The target was a metal-binding protein from Rhodobacterales, or possibly one domain of it.

Target sequence: MRPEKGDAVISVCANCEGGVALYEALGALVGDEPLRLVPCMNACAQGGALAIREPGREAYLFGGVSAAMAPDLVTFLRLYRAAPKGRIEDARPMGALRHCLIGRIPA

Starting minibinder: GPNFINVIITDPKGEKYSIIIEADEDYVTEEDRQRMIELAKQGDIEGLKRFMERIADRPGKGKRAMAVWRLDSNNYPLPPPVIVVKFKNYQ

Predicted structure:
Amino acid sequence: MRPEKGDAVISVCANCEGGVALYEALGALVGDEPLRLVPCMNACAQGGALAIREPGREAYLFGGVSAAMAPDLVTFLRLYRAAPKGRIEDARPMGALRHCLIGRIPA
Amino acid sequence: GPNFINVIITDPKGEKYSIIIEADEDYVTEEDRQRMIELAKQGDIEGLKRFMERIADRPGKGKRAMAVWRLDSNNYPLPPPVIVVKFKNYQ
């Protein structure tokens, strides 16, 4: 289950507590997924901040994400890729990650 | 890449909102954010939408979108979004 390269970008806040560990855990699971460390912007009060964006698809912003949730993020990517316009209607398969959602921007 | 900013506001009736801004650096200033906060705190959702639309109409590249969601007691965003404002060429 490998998403199309270059379409979706996962941005992980480097300056949030645990952000580098989350980045490393994700990198180990997804391999060649477009994964970036970026400067933190006002979402760090909740711990690890992470955004997923693909042109034409819904953008997702999560906060309080730990490295232990990296497998849940892999599940998110599968659901995101399968969902029309990236809009995930059933978040239960994401486990603990589903509680970390802090915002969306509809497609 | 884009910057994401999130602000959580409670209005006088106790309704919570999440304001989400996806834009390149400097297109939404601190003054702009404070004005959005004031409007949301007053419960002036129509004014907030009009203000966000004015921001989206400003010249420049790198602006993406802004959204406002009602939140439940656990700060989870409740569909549908209250406001969605996109820069004209948002993708």
């Amino acid at each position: 289950m490998r998403p199309e390269k270059g379409d979706a970008v996962i941005s992980v806040c480097a300056n949030c507590e645990g952000g580098v560990a989350l980045y490393e855990a994700l990198g180990a699971l997804v391999g060649d997924e477009p994964l970036r460390l970026v400067p933190c912007m006002n979402a760090c009060a909740q711990g690890g901040a992470l955004a997923i964006r693909e042109p034409g698809r819904e953008a997702y912003l999560f906060g309080g994400v730990s490295a232990a949730m990296a497998p849940d993020l892999v599940t998110f990517l599968r659901l995101y890729r399968a969902a029309p316009k990236g809009r995930i209607e059933d978040a239960r398969p994401m486990g603990a990650l589903r509680h970390c959602l802090i915002g969306r921007i509809p497609a | 890449g884009p910057n994401f900013i999130n602000v959580i506001i409670t209005d006088p009736k106790g309704e919570k909102y999440s304001i989400i801004i996806e834009a390149d650096e400097d297109y939404v200033t601190e003054e702009d954010r404070q004005r959005m906060i004031e409007l949301a705190k007053q419960g002036d959702i129509e004014g907030l939408k009009r203000f966000m639309e004015r921001i989206a109409d400003r010249p420049g590249k790198g602006k993406r979108a802004m959204a406002v969601w009602r939140l439940d007691s656990n700060n989870y965003p409740l569909p549908p979004p209250v406001i969605v404002v996109k820069f004209k060429n948002y993708q």

All structures and all effects of sequence changes were computed predictions, not measurements.

Trial 1 made V84A in the binder's fourth strand, where Val84 rested against target Pro106. The substitution was predicted to be harmful, and the variant could not be placed reliably on the target. Alanine lacks valine's two branching methyl groups, so it probably covered less of the proline ring and may also have supported the strand less well. The starting design remained the parent.

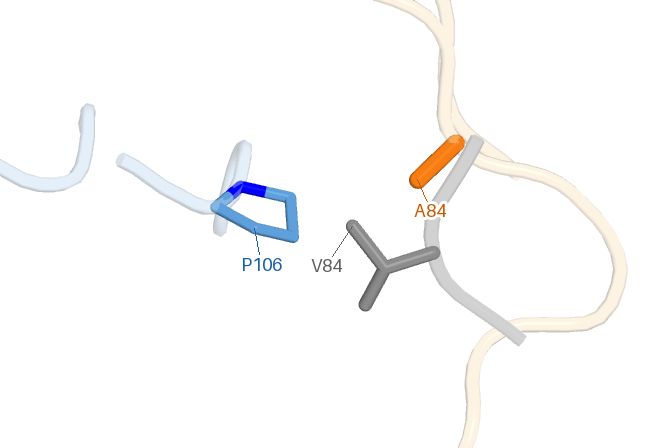
V84A beside target Pro106, with the old side chain in gray, the new one in orange and the target residue in blue. These views use one predicted model apiece and draw its polar contacts as dashes; only those that persist from model to model count as bonds in the text.

Trial 2 tested F4Q/E22P. In the binder's first strand, Phe4 lay against target Ala51, Ala59 and Leu61, while Glu22 in the second strand touched target Arg53 and formed a salt bridge with it. The variant was expected to be a weaker binder and was dropped. Its binding mode was uncertain. Glutamine may have been too polar for the hydrophobic patch, and proline removed both a charge and a backbone hydrogen-bond donor, so either could have been responsible.

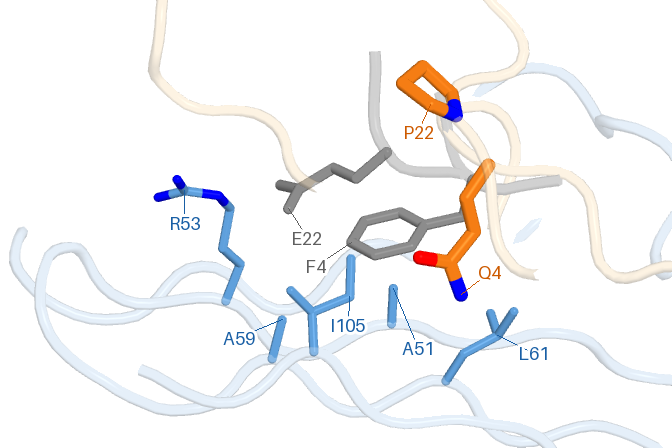
F4Q/E22P laid onto the parent's pose, with target Ala51, Arg53, Ala59, Leu61 and Ile105.

Trial 3 introduced N3D in the first strand, where binder Asn3 had no consistent contact with the target. The change was predicted to be harmless but no real help, and the parent was kept. Asp3 found no steady partner either, which may explain why a negative charge on a side chain of similar size mattered so little.

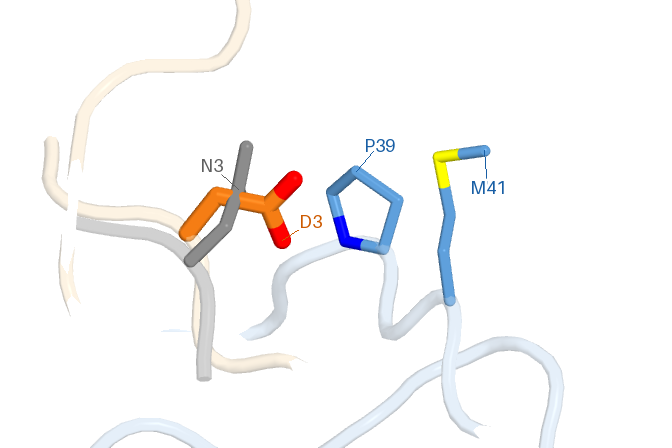
N3D, shown with target Pro39 and Met41.

Trial 4 combined S18N/R64K. Binder Ser18, in the second strand, hydrogen-bonded to the backbone of target Ile102, whereas Arg64 in the third strand had no stable target contact. The pair came out behind in the prediction and was discarded. No dependable complex emerged. The longer asparagine may have fitted poorly against the target backbone, but its effect could not be separated from that of the lysine.

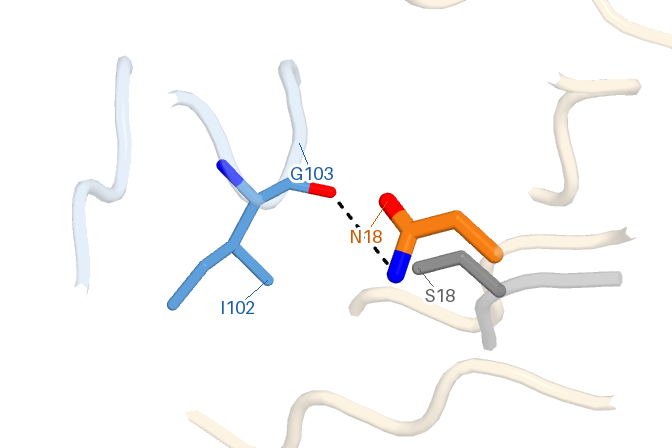
S18N, shown with target Ile102 and Gly103.

Trial 5 changed two neighbors in the third strand with R64D/A65M. Of these binder residues, only Ala65 touched the target consistently, at Ile105. The combination was computed to be unfavorable, gave no clear bound arrangement and was not kept. Methionine may have been too bulky for the space beside Ile105, or aspartate, a poor strand former, may have unsettled the local backbone.

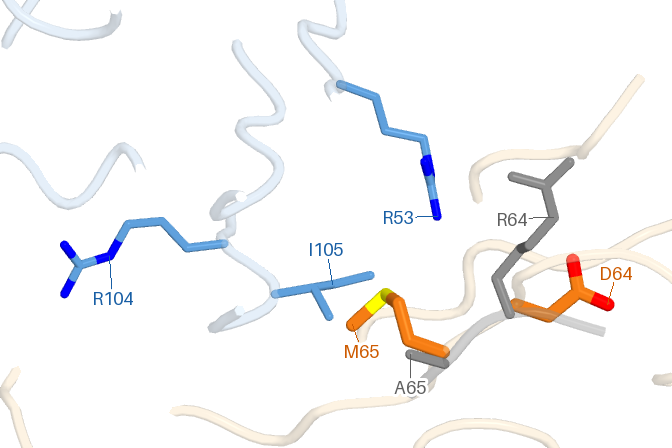
R64D/A65M superimposed on the parent's pose, with target Arg53, Arg104 and Ile105.

Trial 6, E22A/V84P, replaced the binder glutamate that paired with target Arg53 and the valine that met target Pro106. It was predicted to diminish binding, so the parent stayed. The variant's position on the target was unresolved. Alanine cannot form a salt bridge and proline tends to interrupt strands, which offered two plausible causes.

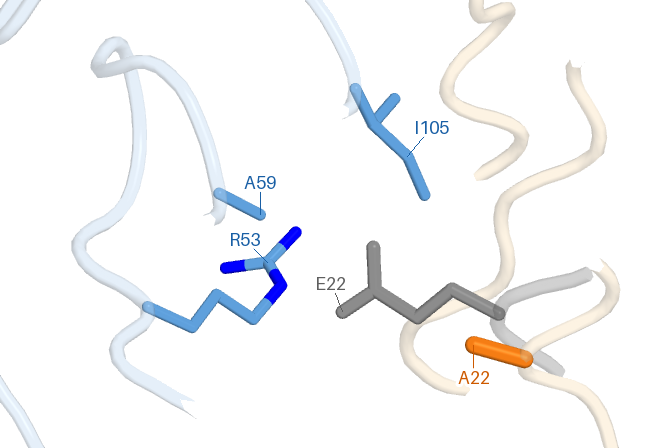
E22A laid onto the parent's pose, with target Arg53, Ala59 and Ile105.

Trial 7 placed I20P in the second strand, where binder Ile20 lay along target Gly103, Arg104 and Ile105. A weaker binder was expected, and the substitution was rejected. With no trustworthy pose to inspect, the likely explanation was that proline both removed a sizable hydrophobic side chain and distorted the strand facing this stretch of the target.

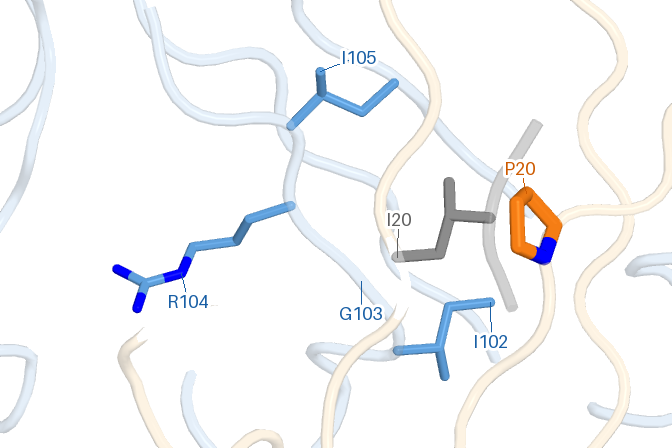
I20P overlaid on the parent's pose, with target Ile102, Gly103, Arg104 and Ile105.

Trial 8 made F4L/E22H, altering the binder's aromatic contact with target Ala51, Ala59 and Leu61 and its salt bridge to target Arg53. The prediction put this variant behind the parent, which was retained. It had no well-defined place on the target. Leucine is hydrophobic but lacks the broad ring of phenylalanine, and histidine lacks glutamate's negative charge; either difference might have mattered.

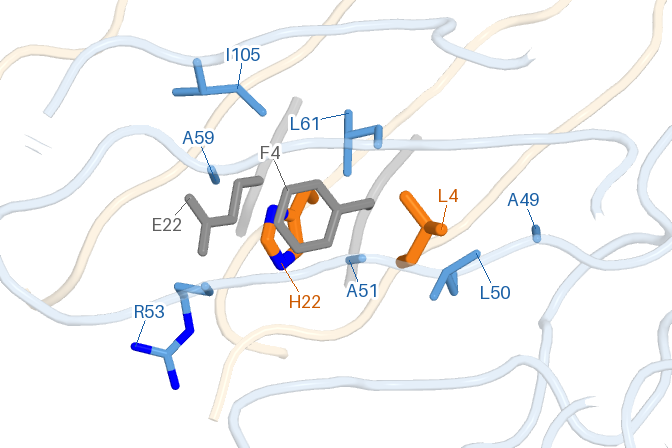
F4L/E22H, shown with target Ala49, Leu50, Ala51, Arg53, Ala59, Leu61 and Ile105.

Trial 9 tested E22Q/P81R. Binder Glu22 paired with target Arg53, and Pro81, in a binder loop, only grazed target Pro106. Together the substitutions were predicted to be harmful and were set aside. The bound geometry was uncertain. Glutamine kept the shape of glutamate without its charge, so a lost salt bridge was a reasonable suspect, although removing the proline could also have loosened the loop.

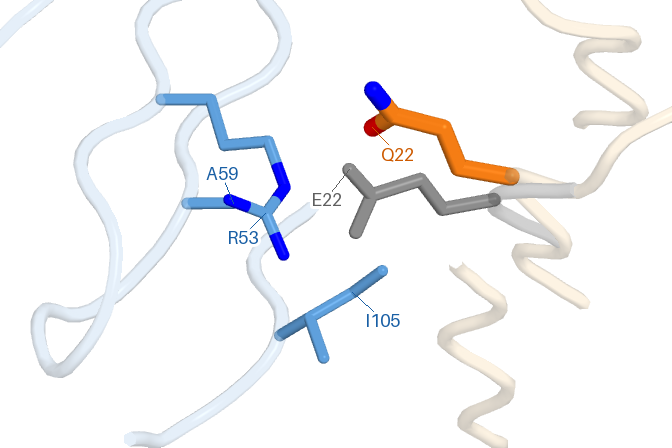
E22Q laid onto the parent's pose, with target Arg53, Ala59 and Ile105.

Trial 10 made F4H alone, at the binder ring that covered target Ala51, Ala59 and Leu61. This was computed to be unfavorable, yielded no convincing pose and was not adopted. Histidine is aromatic too, but smaller and more polar, which suggested that the patch needed a large nonpolar surface and that a ring alone was not enough.

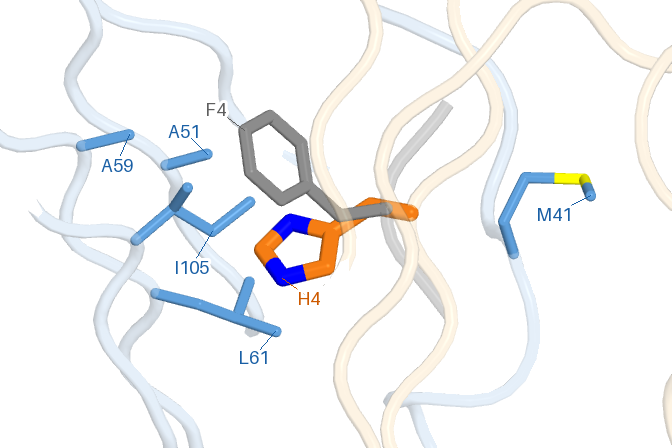
F4H superimposed on the parent's pose, with target Met41, Ala51, Ala59, Leu61 and Ile105.

Trial 11 introduced A23K in the second strand, where binder Ala23 made no regular contact with the target. The substitution was predicted to boost binding, and the variant became the parent. Lys23 had no steady partner either, but elsewhere binder Pro2 now met target Val9, binder Asn3 met target Val38, and binder Phe4 reached target Ile105. The benefit was probably indirect, perhaps through a change in how the first strand settled onto the target.

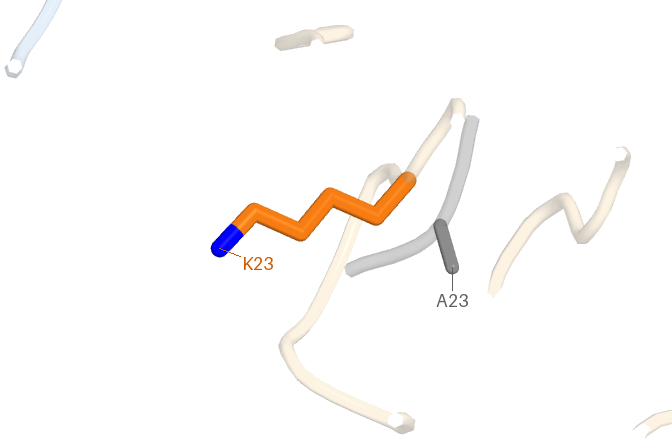
A23K, with no target residue near enough to be drawn.

Trial 12 applied V84I/K86L to the fourth strand of this parent. Binder Val84 leaned on target Pro106, and Lys86 hydrogen-bonded to the backbone of target Pro106 and Ala107. The variant was expected to be a much weaker binder and was abandoned. It could not be positioned with any certainty. A leucine side chain cannot donate hydrogen bonds to the end of the target chain, and the larger isoleucine may have crowded the proline, but the trial did not separate these effects.

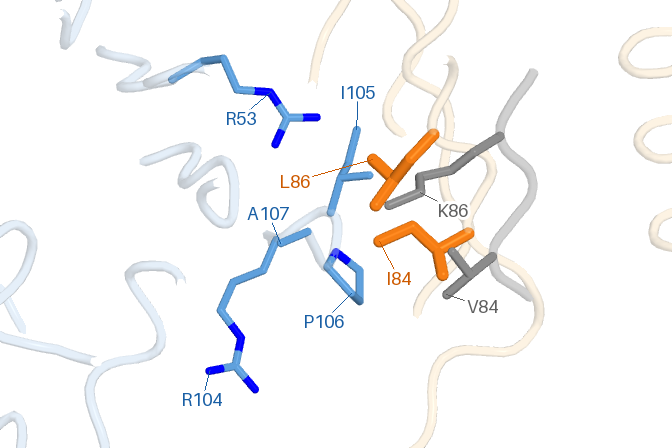
V84I/K86L laid onto the parent's pose, with target Arg53, Arg104, Ile105, Pro106 and Ala107.

Trial 13 made R64S in the third strand, at a binder arginine with no lasting target contact. It came out far ahead in the prediction and was carried forward with A23K. Ser64 did not engage the target steadily either. However, binder Asn6 gained a contact with target Ile102, and the backbone of binder Gln91 hydrogen-bonded to target Arg53 and to the backbone of target Gly56. Binder Lys63 no longer sat close to the similarly charged Arg53, while binder Ser18 lost its hydrogen bond to Ile102. Reduced repulsion around Arg53 may have contributed, though the contacts at position 64 itself did not explain the gain.

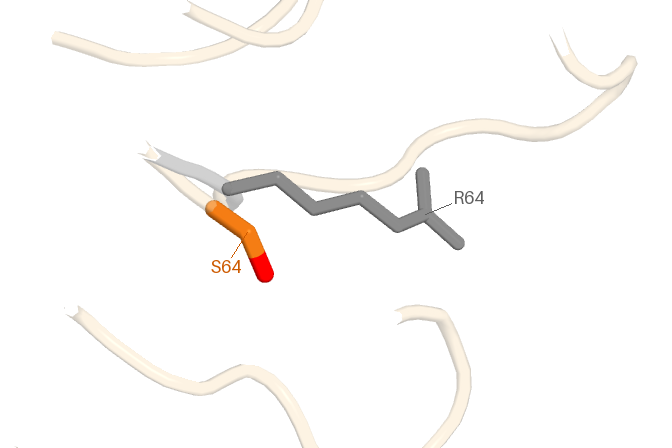
R64S, with no target residue close enough to appear.

Trial 14 combined M36I/K63M, in the binder's first helix and third strand respectively. Neither old residue held a steady target contact in the parent. The pair was predicted to be helpful, and both substitutions were kept. Ile36 still had no regular partner, whereas Met63 lay against target Arg53. Binder Ser18 recovered its hydrogen bond to target Ile102, binder Trp69 picked up a contact with target Pro106, and binder Tyr90 switched from resting on Arg53 to hydrogen-bonding with it. The contact of binder Ile5 with target Met41 disappeared, as did the bond from binder Gln91 to target Gly56. Methionine can lie along an arginine without repelling it, a plausible source of the gain, although M36I could also have contributed.

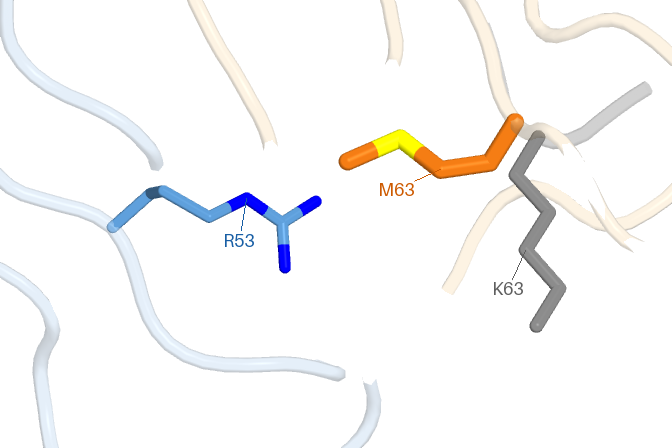
K63M, shown with target Arg53.

Trial 15 tested R33S/Y90L. Binder Arg33, in the first helix, hydrogen-bonded to the backbone of target Cys40, and Tyr90, in a binder loop, bonded to target Arg53 and touched target Ile105. The change was computed to be strongly unfavorable, and the parent stood. Neither Ser33 nor Leu90 kept a stable target contact. Also lost were the hydrogen bonds from binder Pro2 and Asn3 to target Arg36 and Pro39, respectively, and the contact of binder Trp69 with target Pro106. Serine was probably too short to reach, and leucine lacked tyrosine's ring and hydroxyl, so one or both may have loosened the wider interface.

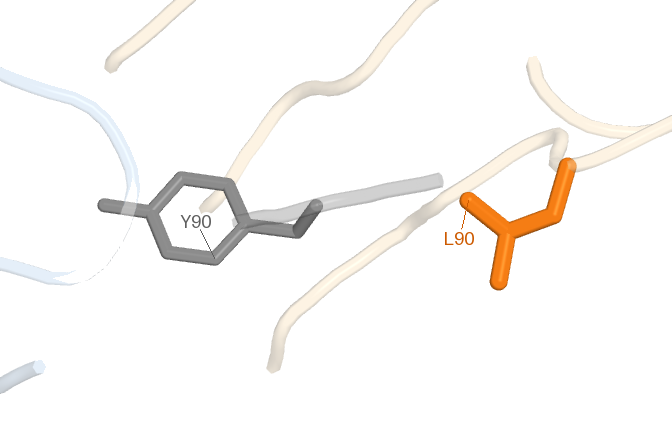
Y90L with the parent laid onto the variant's pose and no target residue near enough to be drawn.

Trial 16 made M63A in the third strand, where binder Met63 rested on target Arg53. It was predicted to diminish binding sharply and was rejected. No reliable complex was obtained. Alanine, like methionine, is uncharged, so the result suggested that neutrality was not sufficient here and that the long side chain's reach toward Arg53 mattered.

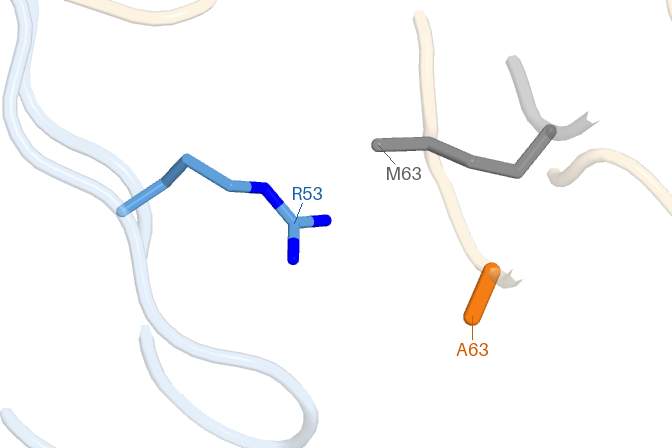
M63A overlaid on the parent's pose, with target Arg53.

The best design overall came from trial 14. It carried A23K/M36I/K63M/R64S and was expected to be a far stronger binder than the starting design, with a confidently predicted interface.

Final minibinder: GPNFINVIITDPKGEKYSIIIEKDEDYVTEEDRQRIIELAKQGDIEGLKRFMERIADRPGKGMSAMAVWRLDSNNYPLPPPVIVVKFKNYQ

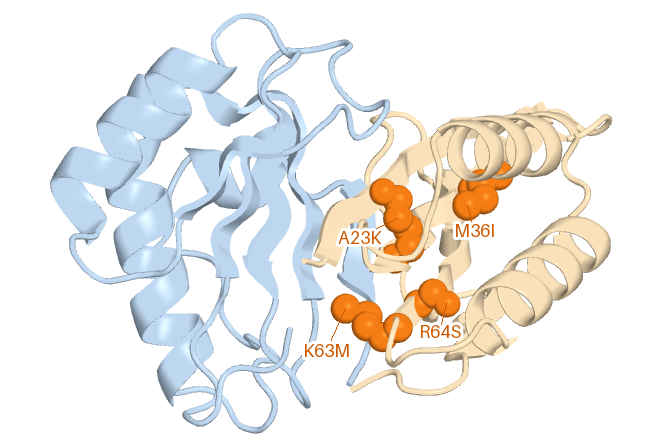
The whole final complex, with the target in pale blue, the binder in pale orange and the side chains changed by A23K/M36I/K63M/R64S as orange spheres.

The predictions favored a binder whose strands laid hydrophobic side chains over the target's sheet and adjoining loop: Phe4 on target Ala51, Ala59 and Leu61, Ile20 on target Leu61, Gly103 and Ile105, and Val84 on target Pro106. Beside target Arg53 they favored a long, uncharged side chain, binder Met63. A single substitution at each of these four positions was predicted to be harmful. Binder Lys23 and Ser64 were also preferred, apparently for indirect reasons.

Evidence for other binder positions came only from paired substitutions and was less specific. It pointed to an acidic Glu22 and a hydrogen-bonding aromatic Tyr90 at target Arg53, a small Ala65 against target Ile105, and the long donors Arg33 and Lys86 reaching the target backbone. Binder Ser18 also bonded to that backbone, although one large predicted gain came despite the loss of this bond. Binder Asn6, Trp69, Tyr76 and Pro77 were among the interface residues never varied. On the whole, the predictions argued against putting proline into the contacting strands, making the hydrophobic anchors smaller or more polar, removing the partners of target Arg53, or, more tentatively, leaving a positive charge beside it.